Shaping a minibinder against the flagellar assembly factor FliW

A glycine set in a β-strand is the most distinctive residue of this site on FliW, a flagellar assembly factor from Romboutsia. With no side chain, it leaves its backbone unusually open. Around it lie hydrophobic strand residues and loops of mixed character.

The target sequence, possibly one domain of the protein: MDILFEKGIPGFENYNTFLVEEIKENKNFISMISKDDLNVGFVCVSPFEIKKDYEIELNEDTINELNIKDYKDVLVLSLITLGNSIDTSTVNLRAPIIININNNRGKQLILEDTKYNIKEPLTGSENNASN

The starting binder, 75 residues long: MSLIIEPDSDDPAEIKKFLKTIKFLLKFRLIQKGMSKKEAEEKVEKLYKRLLKLLENGEGKSEIYKVIDEFLKEN

This is the structural model for those sequences.
């Protein structure tokens, strides 16, 4: 589905439209590929797969900007960053991507008063992974 | 499923799913470092085929990770 980020994603403000799709052979992961520049993209995961009790409060500005009428229409994605090894790869739980799937609008929301990490470990096999 | 990027076991089917996701992550990493989409896809596909051959030869995720980690250090 084509998602419009009207103000862009922080650090990538020149790219407003992303093709957001499940990765065919591993549906736990979602790719976001810019239609403005096919060389720009991200791999995402649902933060609820990482922390079962993950919660966000959408502020009024976000609800109005994305025209959110029902929270069941909200898709939440977290960006993955590869480290210098698989074991040091992280997911950003503090700055989720918020998408209204009814109007195909999105934004990156930065959570200010939260315990969630910018560099949450992506793998669960080792407790000593560098973050 | 609790496993986000790491396979649950040395089961070849689970490792293969993991490799599909890693292809996307590696491709975007190479592109963000300045490689064209076509070159990044070719380089990652070559690595993917090597990893599949290791898997077919009975190697587990430890050897698979070693090869991927070497790729990450070089790229």
């Amino acid at each position: 589905m084509d998602i419009l980020f009207e103000k862009g994603i922080p650090g990538f403000e020149n790219y407003n439209t992303f093709l957001v799709e499940e990765i065919k052979e591993n549906k736990n992961f979602i790719s976001m590929i810019s239609k403005d520049d096919l060389n720009v993209g991200f791999v995402c995961v649902s933060p609820f797969e990482i922390k079962k009790d993950y919660e966000i409060e959408l502020n009024e500005d976000t609800i109005n900007e994305l025209n959110i009428k029902d929270y069941k229409d909200v898709l939440v994605l977290s960006l993955i960053t590869l480290g210098n090894s698989i074991d040091t790869s992280t997911v950003n739980l503090r700055a989720p991507i918020i998408i209204n799937i009814n109007n195909n609008r999105g934004k990156q929301l930065i959570l200010e008063d939260t315990k969630y990490n910018i560099k949450e470990p992506l793998t669960g096999s080792e407790n000593n992974a560098s973050n | 499923m609790s496993l986000i990027i790491e396979p649950d076991s040395d089961d070849p089917a689970e490792i293969k799913k993991f490799l599909k996701t890693i292809k996307f992550l590696l491709k975007f990493r190479l592109i963000q470092k300045g490689m064209s989409k076509k070159e990044a896809e070719e380089k990652v596909e070559k690595l993917y085929k090597r990893l599949l051959k290791l898997l077919e030869n009975g190697e587990g995720k430890s050897e698979i990770y070693k090869v991927i980690d070497e790729f990450l250090k070089e790229n």

All structures and effects on binding described here come from computation, and none from the bench. Each mutant is built on the incumbent, the best design so far, and compared with it. The first incumbent is the starting binder, which cannot be placed reliably on FliW.

What does I4L do in the binder's N-terminal loop? Predicted affinity stays about level, and Ile4 remains. Neither version settles into a trustworthy position, so no contacts can be compared for this exchange of one hydrophobic isomer for another.

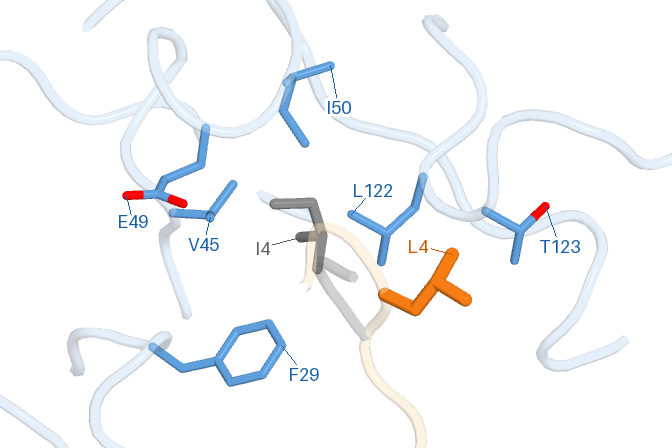
I4L near target Phe29, Leu122 and Thr123, with the old side chain gray, the new one orange and target residues blue, as in all close-ups. Each close-up shows one of several predicted models, with close polar atoms joined by dashes; a bond that most other predictions lack is treated as absent in the text.

How about L25R, in the first helix? It is a predicted loss, and Leu25 stays. A hydrophobic side chain gives way to a long, charged one, but with both placements uncertain, no contact can explain the result.

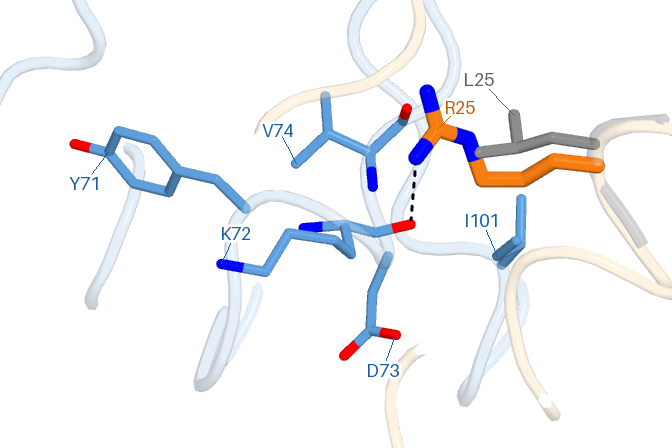
L25R near target Tyr71, Lys72 and Asp73, with the old binder laid onto the new pose.

What follows from F28N, further along that helix? A large predicted gain, making this mutant the incumbent. The binder now has a well-defined position, in which its Asn28 hydrogen-bonds to the backbone of target Gly41, the strand glycine, and rests against target Phe42. A small amide plausibly suits this open backbone, to which a bulky phenyl ring could offer no such bond.

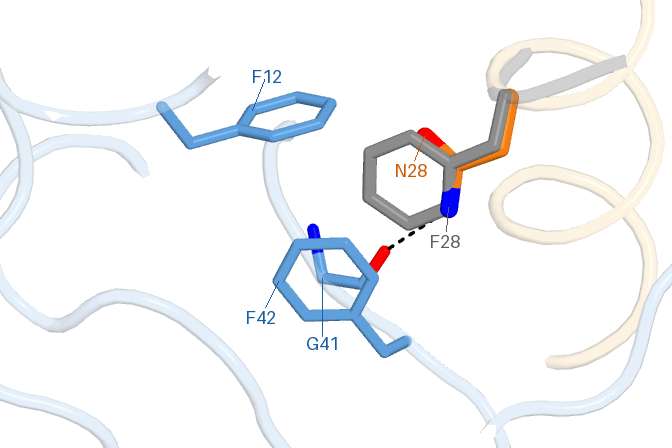
F28N with target Phe12, Gly41 and Phe42, the old binder laid onto the new pose.

And K27F, one position earlier? This is expected to reduce affinity, so it is dropped. Binder Lys27 donates a hydrogen bond to the backbone of target Asn39, whereas phenylalanine only grazes target Phe12. Binder Lys37 also shifts from Phe12 to target Tyr15 and a salt bridge with target Asp37. The likely cost is a backbone bond surrendered for very little packing.

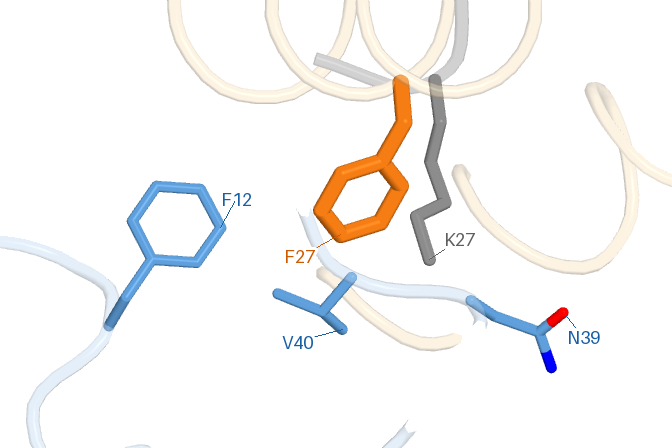
K27F beside target Phe12, Asn39 and Val40.

What if K17R in the first helix accompanies K37Y in the second? Predicted affinity hardly moves, and neither is kept. Binder Arg17 lies against target Glu25, as the lysine did, and adds a salt bridge. Binder Tyr37 finds no steady partner, giving up the lysine's bond to the backbone of target Gly11 and its contact with Phe12, while binder Ile22 leaves target Ile86. These effects may cancel, or each may be minor.

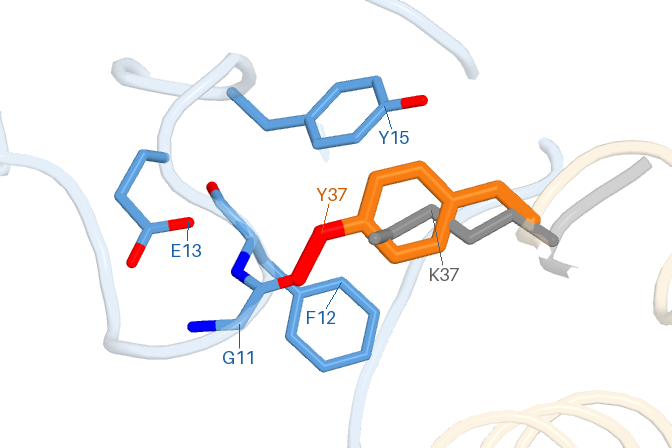
K37Y near target Gly11, Phe12 and Tyr15.

How does L25R fare on the present incumbent? It brings a large predicted loss and is discarded. Binder Leu25 nestles among target Val43, Ile80 and Leu82, and with arginine there the binder can no longer be placed reliably. Burying a charge among hydrocarbon side chains is costly, which probably explains this result.

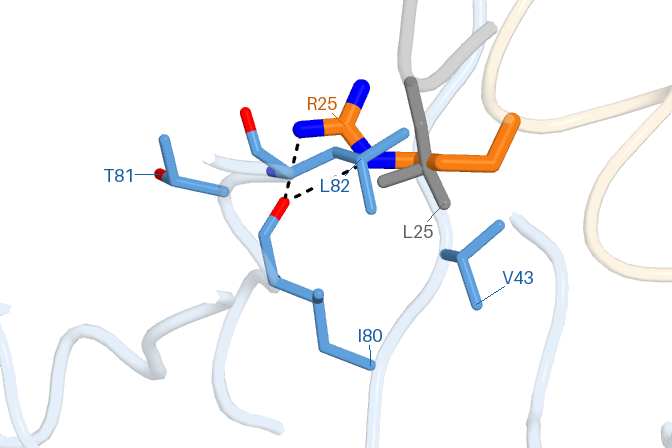
L25R among target Val43, Ile80 and Leu82.

What does a single hydroxyl do, as in F24Y in the first helix? It is expected to enhance affinity, and the mutant becomes the incumbent. Binder Tyr24 retains the phenylalanine's contacts with target Ile33, Asn39, Val40 and Gly41, and adds a hydrogen bond to the backbone of target Leu38. The benefit seems to come from gaining a polar anchor without sacrificing the ring's fit.

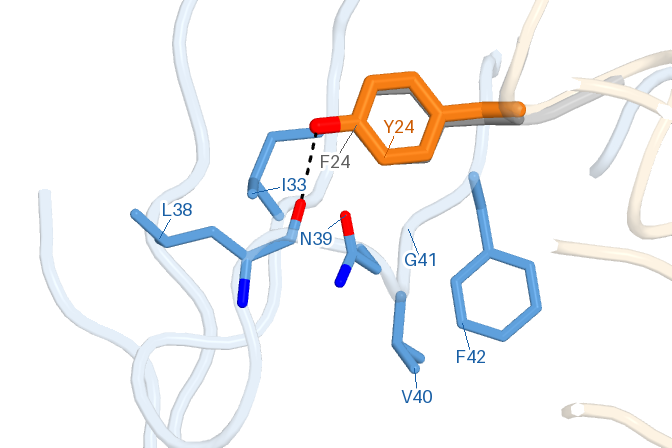
F24Y with target Ile33, Leu38, Asn39, Val40 and Gly41.

What about L26F in the same helix? The predicted loss is large, and Leu26 stays. The binder's leucine touches target Leu82, but the mutant has no dependable placement at all. Both side chains are hydrophobic, so shape is the suspect: a rigid ring may crowd the interface or the binder's own helices.

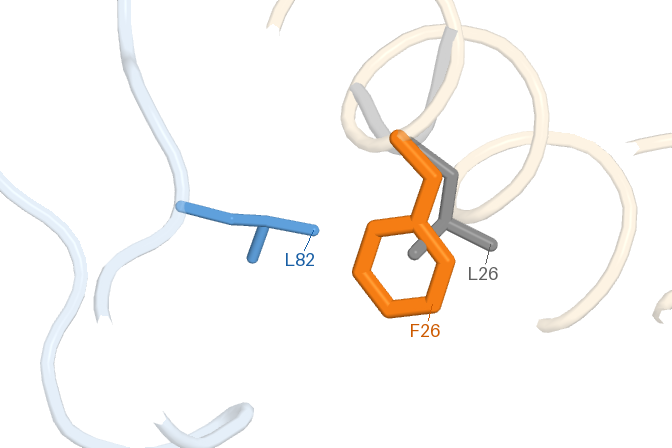
L26F near target Leu82, with the mutant laid onto the earlier design's pose.

Where do I5L in the N-terminal loop and K17E in the first helix lead? To a predicted gain, and both are carried forward. Binder Leu5 keeps the isoleucine's contacts with target Phe29 and Leu122, reaches Ile80 and Ile86 too, and forms a backbone hydrogen bond to target Asn26. Binder Ile68 also meets Ile86. Meanwhile, position 17 trades a salt bridge with target Glu25, present in this incumbent, for a like charge close by. Better packing may outweigh that repulsion, though the two replacements are not tested apart.

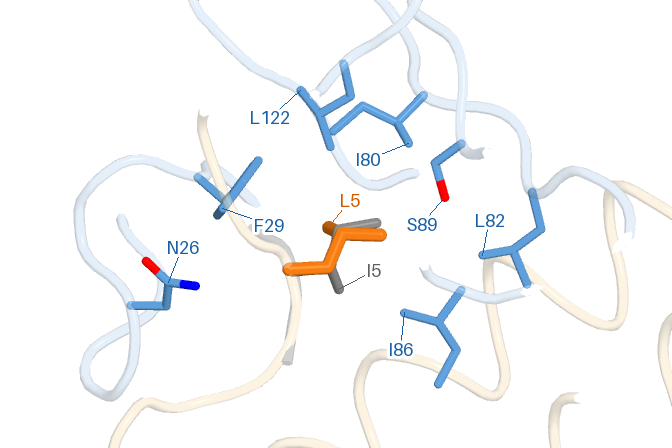
I5L with target Asn26, Phe29, Ile80, Ile86 and Leu122.

What happens with S2N and I4A, both in the N-terminal loop? There is no appreciable predicted change, and the incumbent stands. Binder Ser2 lies against target Thr123, which asparagine merely brushes. Position 4 bonds to target Asn26 through its backbone, something alanine does as well as isoleucine, so its side chain probably matters little.

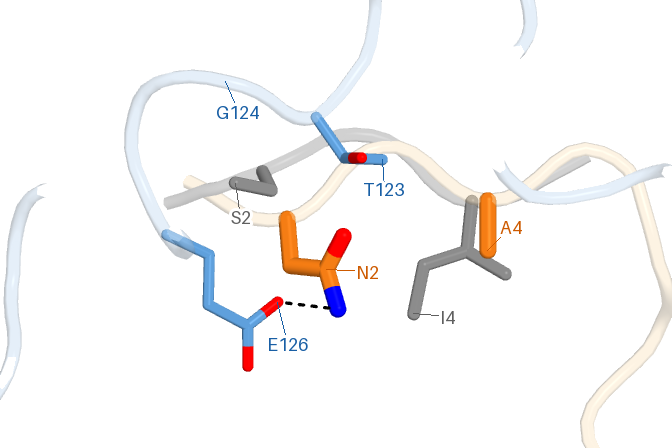
S2N and I4A near target Thr123, Gly124 and Glu126.

What of Y24Q in the first helix with K37E in the second? The pair is expected to reduce affinity sharply and is set aside. Binder Gln24 touches only target Gly41, losing the tyrosine's wider packing and its bond to Leu38. Binder Glu37 abandons target Gly11, Phe12 and Tyr15 and puts a negative charge near target Asp37. Either could hurt, and a new contact between binder Glu6 and target Ile86 evidently does not compensate.

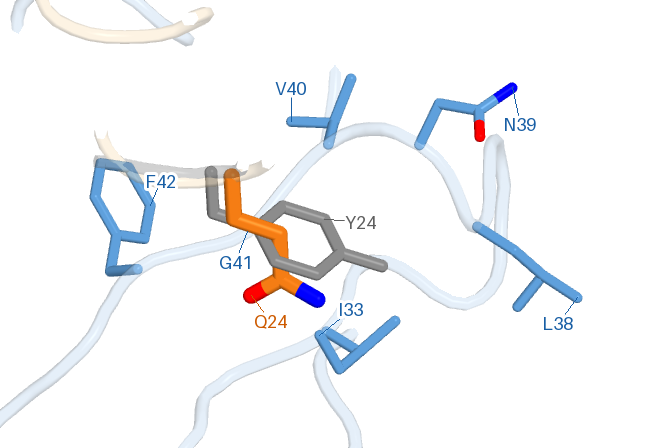
Y24Q with target Ile33, Leu38, Asn39 and Gly41.

What does D69N do in the third helix? Predicted affinity is essentially unchanged, so Asp69 remains. Both binder side chains sit against target Ser85 and hydrogen-bond to the backbone of Ile86. Each has an oxygen able to accept such a bond, suggesting that the charge is dispensable.

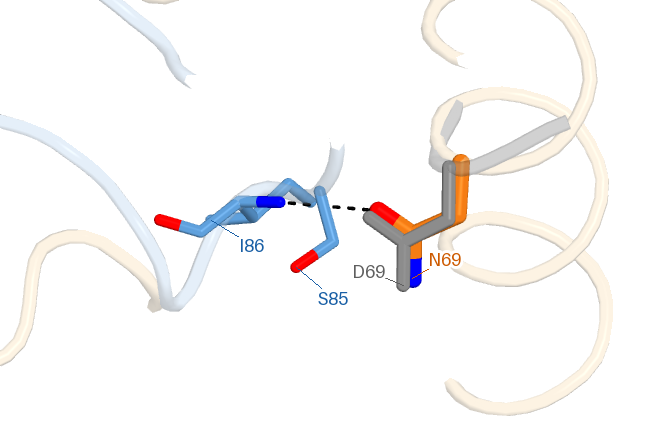
D69N beside target Ser85 and Ile86.

How do T21L in the first helix and E41Q in the second turn out? They give a predicted gain and a new incumbent. Binder Thr21 only skims target Ile23 and Val43, while leucine sits firmly against Ile23. Binder Gln41 keeps the contact with target Asn39 and removes a like charge near target Asp37. Both changes make chemical sense, and neither can claim the credit alone.

The surroundings adjust as well. The backbone bond to target Asn26 passes from binder Leu5 to Glu6, and binder Asp8 touches Asn26 and pairs its backbone with that of target Glu25. Binder Phe18 loses target Ile86, and binder Ile22 loses target Leu82.

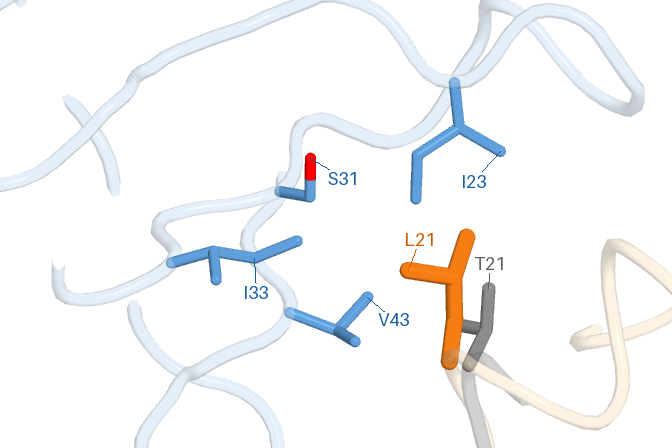
T21L with target Ile23, Ile33 and Val43.

What comes of Y65I and L72P, both in the third helix? A large predicted loss, and neither is retained. Binder Ile65 still meets target Ile86, as the tyrosine did. Binder Leu72, however, spans target Leu82, Asn84, Ser85 and Ile86, whereas proline scarcely reaches Asn84. Binder Lys37 and Gln41 gain hydrogen bonds, but binder Leu5 and Phe18 lose packing. Proline, which also disrupts helices, is the likelier culprit, though its effect is not isolated.

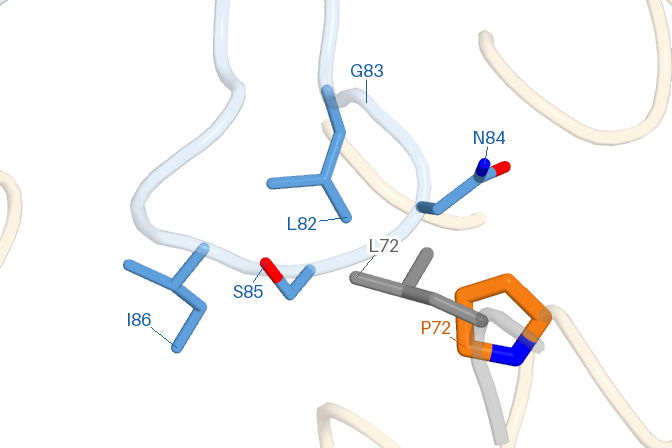
L72P beside target Leu82, Asn84, Ser85 and Ile86.

And E14S with Y24M, both in the first helix? These are expected to reduce affinity greatly and are left behind. Binder Ser14 hardly reaches target Glu25, against which the glutamate rested. Binder Met24 touches target Ile33, Gly41 and Phe42 but gives up Asn39, Val40 and the bond to Leu38. Binder Leu5 and Phe18 again lose packing, while binder Asp8 and Lys37 pick up hydrogen bonds. Together with the Gln24 mutant, this hints that position 24 needs its ring, although both carry a second replacement.

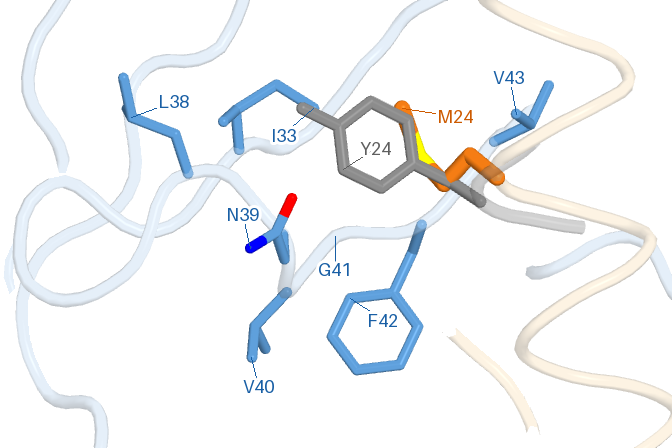
Y24M with target Ile33, Leu38, Asn39, Val40, Gly41 and Phe42.

What does E17Y do on its own in the first helix? It is a predicted loss, so Glu17 is kept. Both side chains lie against target Glu25, but the neighboring binder Phe18 loses its contact with that residue. The ring may displace its neighbor, though the contacts do not settle this. Simply removing the negative charge is evidently not enough to help.

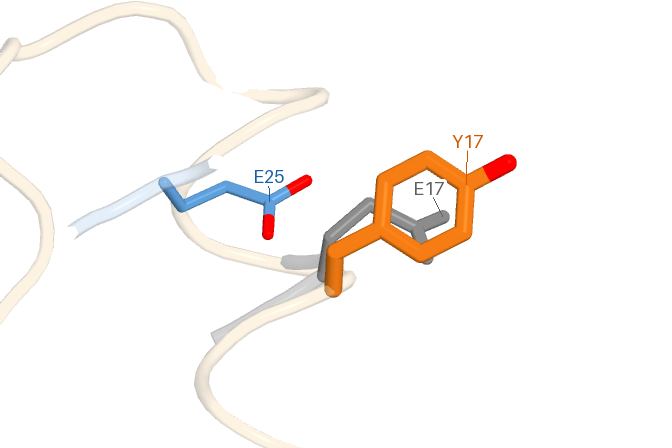
E17Y beside target Glu25.

What about L21I, also in the first helix? Predicted affinity is much the same, and the incumbent holds. Binder Ile21 keeps the contact with target Ile23 and adds Val43, without a discernible benefit. Either branched hydrophobic side chain appears to serve.

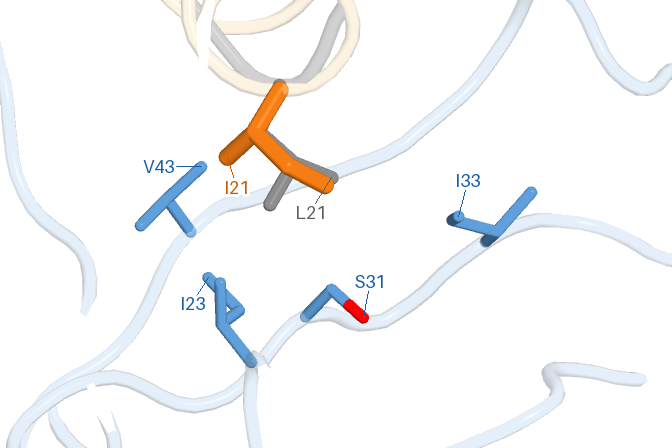
L21I with target Ile23, Ile33 and Val43.

The best design overall carries I5L, K17E, T21L, F24Y, F28N and E41Q. It shows a large predicted gain over the start, and its interface is modelled with confidence.

Its sequence: MSLILEPDSDDPAEIKEFLKLIKYLLKNRLIQKGMSKKEAQEKVEKLYKRLLKLLENGEGKSEIYKVIDEFLKEN

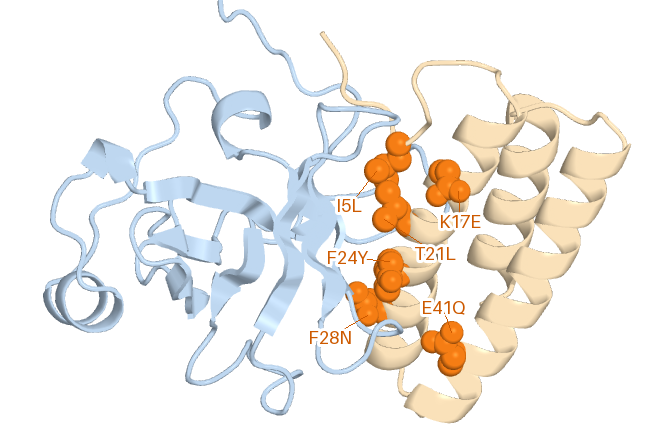
The whole final complex, with the target pale blue, the binder pale orange and side chains that differ from the start as orange spheres.

What, then, does FliW want from a binder? The predictions favor a helix that bonds to the exposed backbone from target Leu38 to Gly41. That calls for a small amide at binder position 28, a hydrogen-bond donor such as lysine at 27, and tyrosine at 24, offering both ring and hydroxyl. Beside these they favor aliphatic side chains: leucine at 25 against target Val43, Ile80 and Leu82, leucine at 26 against Leu82, and leucine or isoleucine at 21 against Ile23.

On the flanks, binder Leu5 covers target Phe29, Ile80 and Leu122, and the loop around it bonds through its backbone to target Asn26. Binder Leu72 lies along the target loop from Leu82 to Ile86, where aspartate or asparagine at binder position 69 supplies another backbone bond. Binder Arg29 also bonds to that loop, though it is never varied.

The predictions disfavor arginine at binder position 25, phenylalanine at 26, 27 or 28, and tyrosine at 17. On the weaker evidence of paired replacements, they also argue against proline at 72, removing the ring at 24, and placing acidic side chains near target Asp37.